Reshaping a minibinder against a phytocyanin domain

The surface this binder covers combines a hydrophobic patch, formed by helix and strand residues, with a positively charged loop and a proline- and leucine-bearing tail. It belongs to a phytocyanin domain-containing protein from the 50 kb inversion clade of legumes.

Target sequence: MDTKAKGVLVFLVIATMASGRESKTMLVGDSEGWSAGTNYTQWAIQNKPFHINDTLVFKYPAPDNSTAPMSVYLLPNMWSYTTCEFKEAKLLGSTTEGAGEGFKVKLKQRKPYYFASAEGNSYDCIAGLTKFIAVPSPRSLTHNHFSHKPSLLN

Starting minibinder, 72 residues: MKEKLEKFLKVMFRLSKKMDKGLPDDENIHITKEELELLQMFYKRYGPPNPFFFFFFEFIPEYFDFDEDDDQ

Co-folded model of the target and the binder:
């Protein structure tokens, strides 16, 4: 293959990646990590769209005398999320799993994911607003380009 | 308005439950024209300050298909 053919191939690969089909790894809360007091709903809005096979990384320190513990729960529905009810919640990341590289969750299903920390007798969720929703889109952005849907914001 | 609120809550409950089960990649939730108008009416009145509606109207549009008008 000559140099021009190699340049075209590299460009096509880059263009394909820019179409938004690549899986991403995202640090939840960016430099703030997973802690009470950060606006994770705004973080989620700024980082949409999420896609199937994207990975979320939750970084939080292991608990000690000076650090409040954190956890990663998956809530089962919108009611539980809104009310911070953990009875039916699934523990994904314990208070010790967020150190170092962070705790990783891959978004494998096309459904809303309701994440929250349950620490402080649910205080993190209720008052600390340490929760957010990730909603994976289809892998192909052409599905959205094809839509003639009316705007819900008009 | 009491009747329309009941219809709205039933639609919201149905859509939420269906989404929480998970969808195949090639299938969206169908919304009738009547249902879409009801959702839009309530979003316009209550949406921005209400956390319940924020989720449905900012994150969910990619899960729905709705009836086309009869305009071809």
């Amino acid at each position: 293959m000559d140099t021009k053919a190699k340049g075209v191939l590299v460009f096509l690969v880059i263009a394909t990646m820019a179409s938004g089909r690549e899986s991403k790894t995202m640090l939840v809360g960016d430099s703030e990590g997973w802690s009470a007091g950060t606006n994770y709903t705004q973080w989620a809005i700024q980082n949409k769209p999420f896609h199937i096979n994207d990975t979320l990384v939750f970084k939080y320190p292991a608990p000690d005398n000076s650090t409040a513990p954190m956890s990663v729960y998956l809530l089962p529905n919108m009611w539980s999320y809104t009310t911070c009810e953990f009875k039916e919640a699934k523990l994904l990341g314990s208070t010790t799993e967020g150190a170092g590289e962070g705790f990783k969750v891959k978004l494998k299903q096309r459904k809303p994911y309701y994440f929250a920390s349950a620490e402080g007798n649910s205080y993190d969720c209720i008052a600390g607003l340490t929760k957010f929703i990730a909603v994976p889109s289809p892998r192909s952005l052409t599905h959205n380009h094809f839509s003639h849907k009316p705007s819900l914001l008009n | 308005m009491k009747e329309k609120l009941e219809k709205f809550l039933k639609v919201m409950f149905r859509l939420s439950k269906k989404m929480d089960k998970g969808l195949p990649d090639d299938e969206n939730i169908h919304i009738t024209k009547e249902e879409l108008e009801l959702l839009q009416m309530f979003y316009k009145r209550y949406g921005p300050p209400n956390p319940f509606f924020f989720f449905f109207f900012e994150f969910i549009p990619e899960y729905f298909d709705f009836d086309e008008d009869d305009d071809q």

All structures and binding outcomes here are computed, and none has been measured.

At the start, the binder's first helix meets target Pro112 and Tyr114, and the following loop hydrogen-bonds to target Arg110. Its second helix lies along the target's tail, while its third presents phenylalanines to target Ile45, Met78 and Ile133. Each variant is built on the best design so far, called the template, and compared with it. Residues are the binder's unless assigned to the target.

The first variant combines I31V and F59N. Ile31 has no lasting contact, whereas Phe59 rests against target Ile45, Lys48 and Val135. As a result of these replacements, predicted affinity is gained, and both enter the template. Asn59 keeps only target Val135, and Val31 stays out of contact. A polar amide may suit the neighborhood of a lysine, but the contacts do not explain the gain.

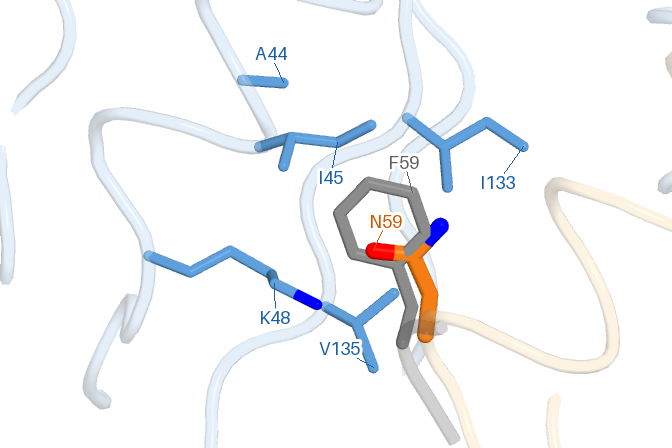
F59N beside target Ile45, Lys48 and Val135, with the old side chain gray, the new one orange and target residues blue. Only one of the repeated predictions is pictured each time, with dashes for its possible hydrogen bonds; a bond that most other predictions lack is treated as absent in the text.

Next come M19A, K44H and F66Q. Met19 touches target Pro112, Phe66 lies against target Pro150, and Lys44 has no steady partner. The binder bearing them is predicted to stick worse than the template. Its pose shifts, and although Ala19 still reaches its proline, Gln66 does not. Aromatic rings stack well on proline, so losing that pairing may contribute.

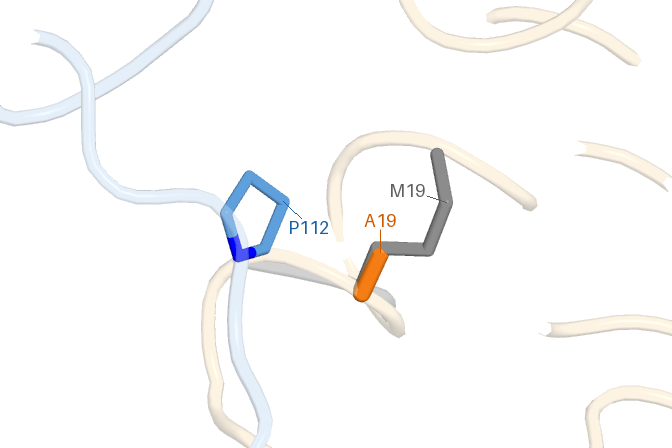
M19A beside target Pro112.

F52S and E62D both alter the third helix. Phe52 touches target Met78, while Glu62 hydrogen-bonds to target Arg110 and Ser137 and leans on target His145. This variant behaves as an improved binder in the prediction and becomes the template. Ser52 meets target Tyr81, and Asp62 retains only the backbone bond to target Arg110. Nearby, Phe55 gains target Lys48 and Phe56 gains target Pro112, suggesting that smaller side chains let the helix settle more closely.

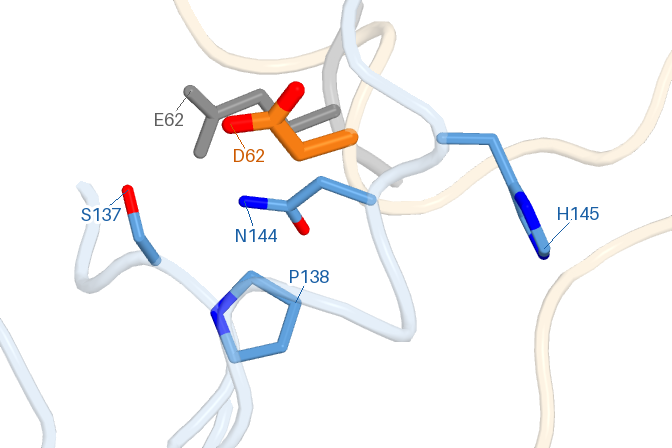
E62D near target Ser137, Pro138 and His145.

L23A is paired with F53Y. Loop residue Leu23 lies against target Arg110, their backbones hydrogen-bonded, and Phe53 covers target Met78 and Thr82. With these replacements, much predicted affinity is lost, and no reliable pose emerges. Alanine may leave the loop unsupported, or the tyrosine hydroxyl may fit poorly against the patch.

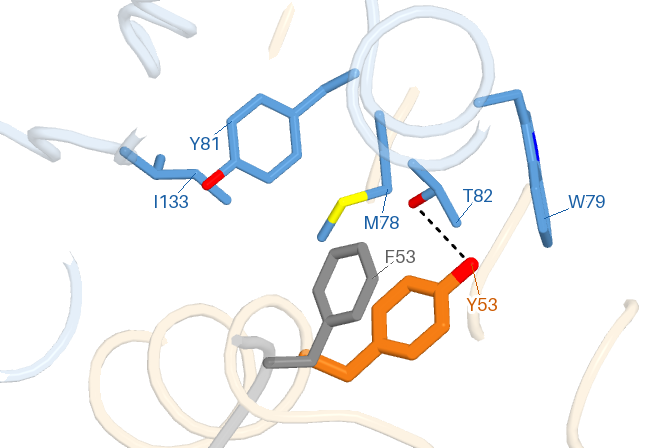
F53Y among target Met78, Trp79, Tyr81 and Thr82.

Another variant carries L23W, P24Y and N50S. Leu23 and Pro24 both make backbone bonds with target Arg110, while Asn50 only grazes target Thr82. This binder is expected to stick far worse than the template, and its position on the target is uncertain. Bulky rings, together with the loss of proline's rigidity, could distort the loop that holds the arginine.

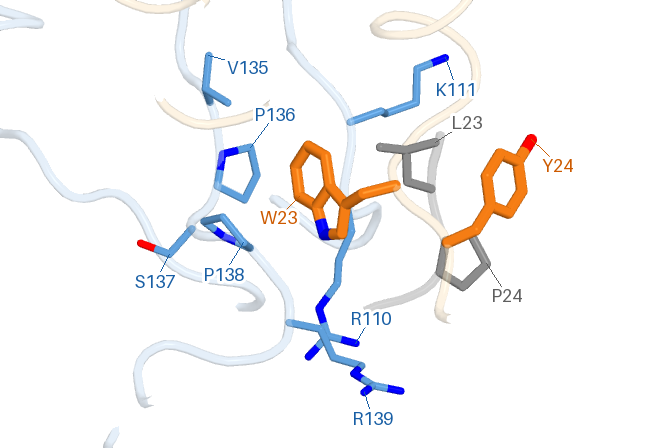
L23W and P24Y near target Arg110, Lys111 and Pro138.

M19R and F66G replace the side chains resting on target Pro112 and Pro150, respectively. The variant is modelled as a severely compromised binder, with no dependable placement. Arginine brings positive charge toward an already basic loop, and glycine removes a ring while loosening a strand; either could be responsible.

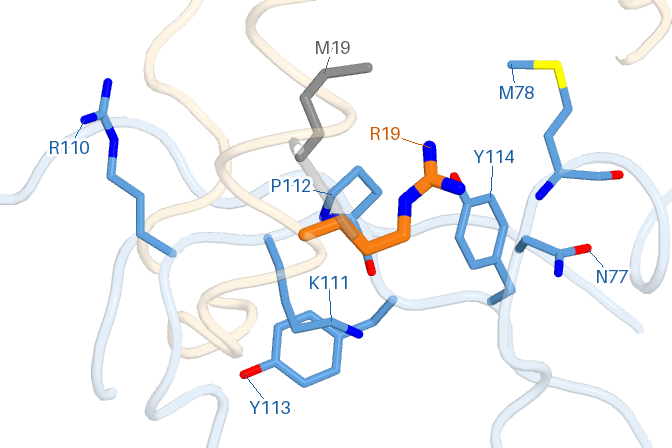
M19R, laid onto the earlier design's pose, near target Arg110, Pro112 and Tyr114.

F56Y and F64L come next. Phe56 sits among target Met78, Pro112, Tyr114 and Ile133, and Phe64 has a backbone bond with target Lys149. As a result of the pair, computed affinity is lost. The pose shifts: Tyr56 hydrogen-bonds to the backbone of target Lys111 and Pro136, Leu64 disengages, and the second helix loses contacts with the tail. The added hydroxyl plausibly favors polar partners over the hydrophobic site that phenylalanine fills.

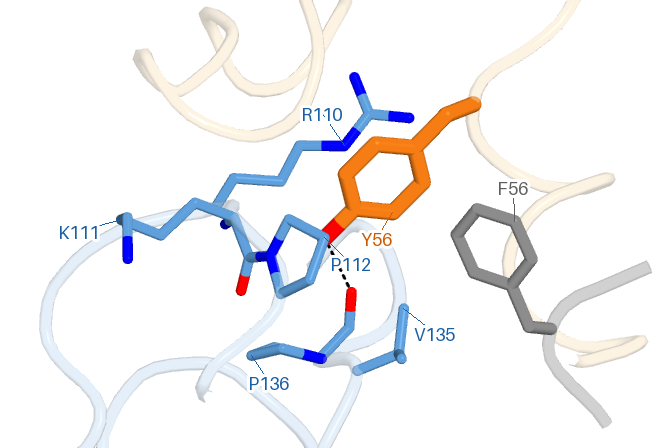
F56Y with target Arg110, Lys111, Val135 and Pro136, the old binder laid onto the new pose.

L39M, F55D and F64V are tried together. Leu39 brushes target Leu152, Phe55 contacts target Ala44, Ile45, Lys48, Phe50 and Ile133, and Phe64 bonds to target Lys149. The resulting binder is predicted to stick worse than the template. Met39 settles on target Leu152, and Asp55 hydrogen-bonds to target Thr41 and Tyr81. However, Val64 makes no steady contact and Phe56 leaves target Pro112 and Ile133, losses that may outweigh the new bonds.

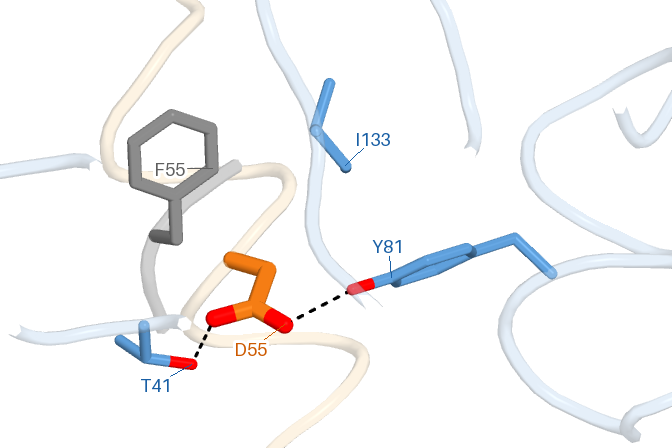
F55D with target Thr41, Tyr81 and Ile133, the old binder laid onto the new pose.

D20E, G22S and F55W follow. Asp20 touches target Asn77 and hydrogen-bonds to target Tyr114, Gly22 skims the basic loop, and Phe55 occupies the site around target Ile45. The variant behaves as a compromised binder in the model. Ser22 gains a bond to the backbone of target Arg110, but Glu20 loses the tyrosine bond and Trp55 keeps only target Ile133. The indole may be too large for the phenylalanine's site.

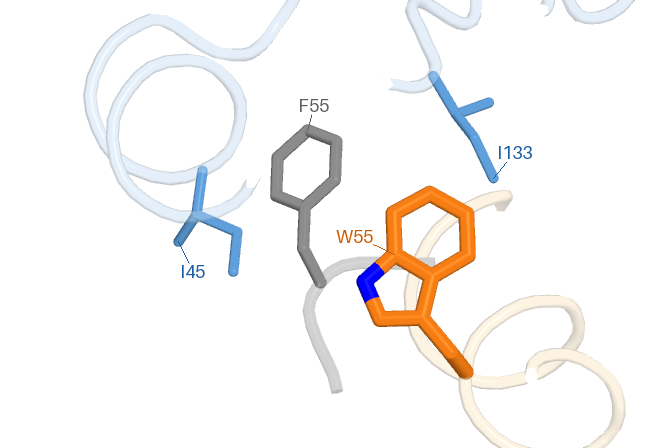
F55W with target Ile45 and Ile133, the old binder laid onto the new pose.

The next variant contains F13E, F53L and Q72E. Phe13 scarcely reaches target Trp79, Phe53 covers target Met78 and Thr82, and Gln72 has no stable contact. With these replacements, predicted affinity is gained, and all three are carried forward. Leu53 preserves the hydrophobic contact with target Met78, and Tyr63 gains target Pro112. Neither glutamate finds a steady partner, though their charge might complement the basic surface from a distance.

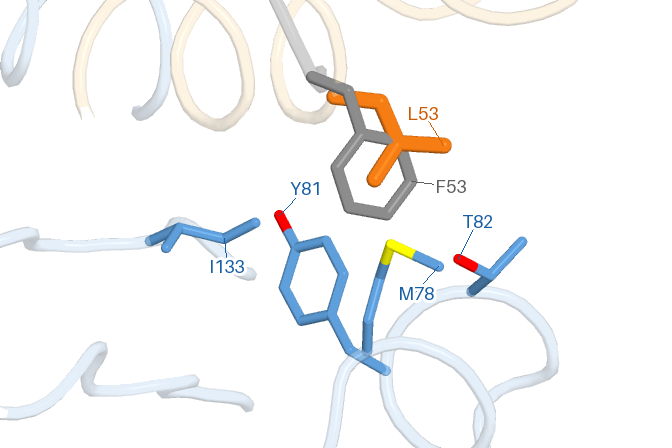
F53L beside target Met78, Tyr81 and Thr82.

F55D, F57I and E58K cluster in the third helix. Phe55 now touches target Ala44, Ile45 and Lys48, Phe57 spans target Met78 and Leu152, and Glu58 grazes the tail. The binder bearing them is expected to stick far worse than the template, and it cannot be placed with confidence. Losing two rings while reversing a charge near target Lys48 may be too much for one helix.

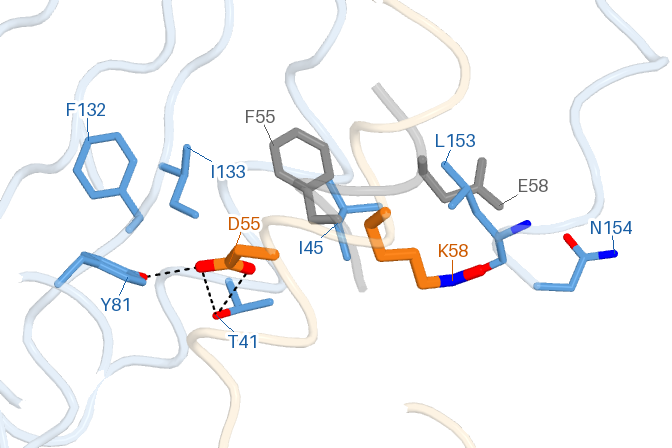
F55D and E58K near target Thr41, Ile45, Tyr81 and Leu153.

M19A returns alongside N28Y. Met19 rests on target Pro112, and Asn28 hydrogen-bonds to target Arg110. The variant is computed to be a severely compromised binder. Ala19 still touches the proline, Tyr28 trades the bond for packing against target Arg110, Pro138 and His145, and Met12 loses target Trp79. Alanine may support the first helix less well than methionine, although its effect is not isolated.

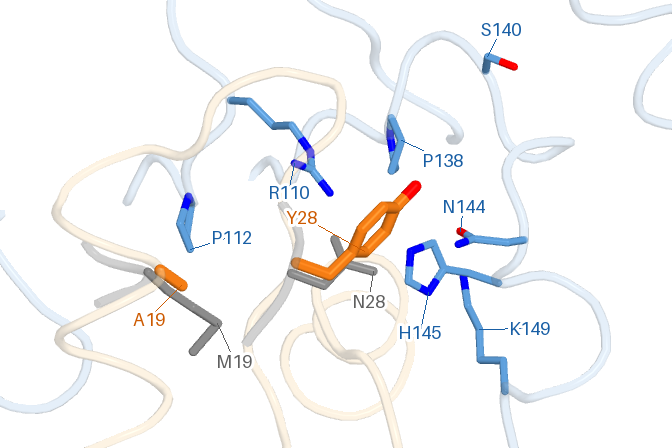
N28Y and M19A with target Arg110, Pro112, Pro138 and His145.

G22N, D26P and Y43R affect the loop and second helix. Gly22 and Asp26 lightly touch target Arg110, while Tyr43 lies on target Leu152 and Leu153. As a result of this set, predicted affinity falls sharply, and no trustworthy pose remains. The loop replacements may restrict its backbone, and arginine is probably a poorer partner for leucines than an aromatic ring.

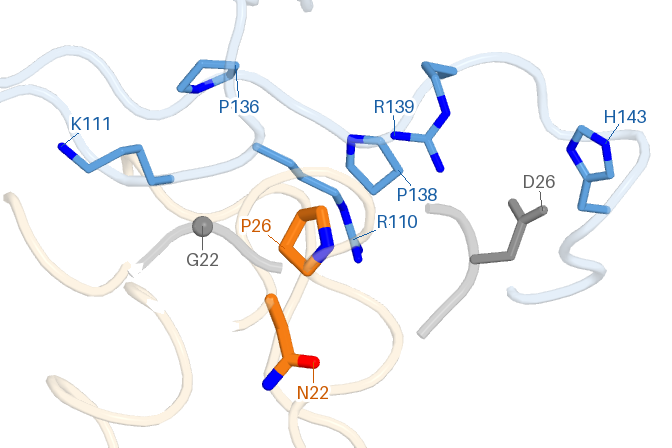
D26P and G22N, laid onto the earlier design's pose, near target Arg110, Lys111 and Pro138.

G22Y and D26E revisit those lightly engaged loop positions, while L53F restores the ring where Leu53 meets target Met78. This binder is predicted to stick far worse than the template. In a shifted pose, Tyr22 reaches target Val135, Phe53 moves to target Thr82 and Thr83, and Leu23 loses its backbone bond to target Arg110. Since earlier templates accommodate Phe53, the loop is the likelier cause, perhaps because it needs glycine's flexibility.

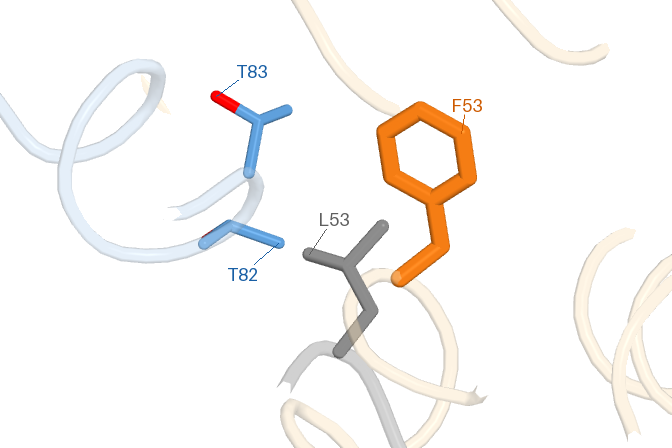
L53F with target Thr82 and Thr83, the old binder laid onto the new pose.

N28Y, F55D and Y63L are now combined. Asn28 bonds to target Arg110, and Phe55 covers target Ala44, Ile45 and Lys48. Tyr63 lies along the basic loop, bonding to the backbone of target Lys111 and Pro136. The variant behaves as an improved binder in the prediction and becomes the template. Tyr28 rests on target Arg110 and His145, Asp55 hydrogen-bonds to target Thr41 and Tyr81, and Leu63 keeps target Arg110, Pro112 and Val135 without the tyrosine's bonds. A carboxylate suits hydroxyl partners, which may offset the lost ring. Both N28Y and F55D also occur in rejected variants, so their value apparently depends on the accompanying replacements.

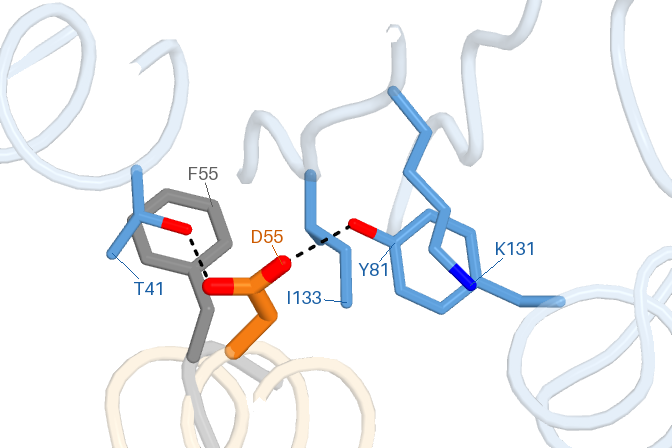
F55D with target Thr41, Tyr81, Lys131 and Ile133, the old binder laid onto the new pose.

M19A is next joined by E58K and I60L. Met19 touches target Pro112, Glu58 now forms a salt bridge with target Lys48, and Ile60 contacts target Leu152. With these replacements, modelled affinity is lost. Ala19 keeps the proline, Leu60 turns to target Pro112 and Ile133, and Lys58 has a backbone bond in place of the salt bridge. Bringing like charges together is a plausible cost, as is shortening the methionine.

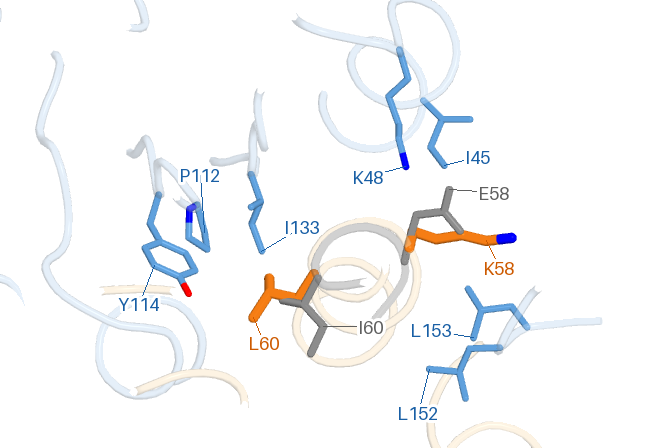
E58K and I60L among target Lys48, Pro112, Ile133 and Leu152.

F57I and I60L change two residues that rest on target Leu152. The binder bearing them is predicted to stick far worse than the template. Both new side chains still reach that leucine, and Ile57 adds target Leu153 as Glu58 loses it. These contacts do not explain so large a drop, though side-chain shape may matter here beyond hydrophobicity.

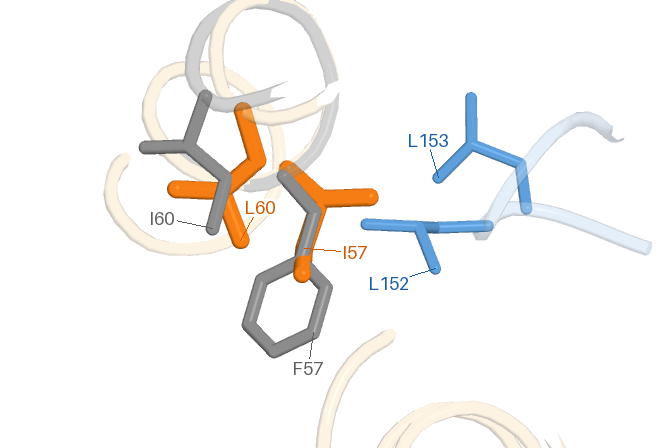
F57I and I60L beside target Leu152 and Leu153.

The best design overall is the template formed by N28Y, F55D and Y63L, which also retains F13E, I31V, F52S, F53L, F59N, E62D and Q72E. It is predicted to bind far better than the starting design, through a confidently modelled interface.

Final sequence: MKEKLEKFLKVMERLSKKMDKGLPDDEYIHVTKEELELLQMFYKRYGPPNPSLFDFFENIPDLFDFDEDDDE

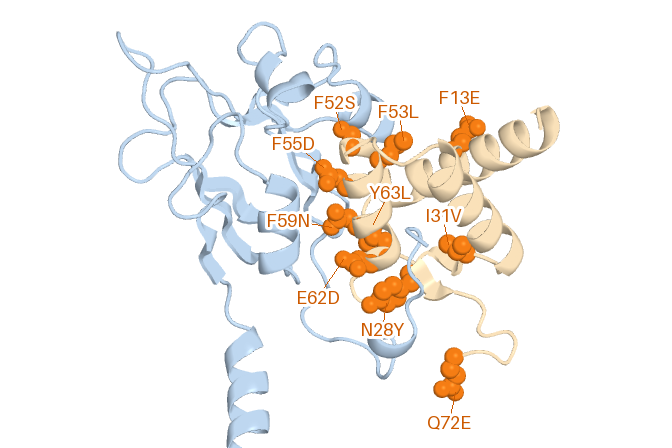
The final complex, with the target pale blue, the binder pale orange and side chains that differ from the start as orange spheres.

The predictions favor a binder that engages the basic loop, the patch and the tail together, although no replacement is tested alone. Around target Arg110, they favor backbone hydrogen bonds from a loop that keeps Gly22, Leu23 and Pro24, with Tyr28 and Leu63 packed alongside and the long side chain of Met19 on target Pro112. On the patch, they favor Phe56 against target Met78, Tyr114 and Ile133, bordered by small polar residues at 52 and 59. Acidic side chains fit where partners are available: Asp55 for target Thr41 and Tyr81, Glu58 for target Lys48, and Asp62 for target Lys149. Along the tail, they favor Tyr43, Phe57, Ile60 and Phe66 against the target's leucines and proline. They disfavor variants that remodel positions 22 to 24, shorten or charge Met19, put tryptophan at 55, add a hydroxyl at 56, reverse the charge at 58, or remove the rings that cover the tail.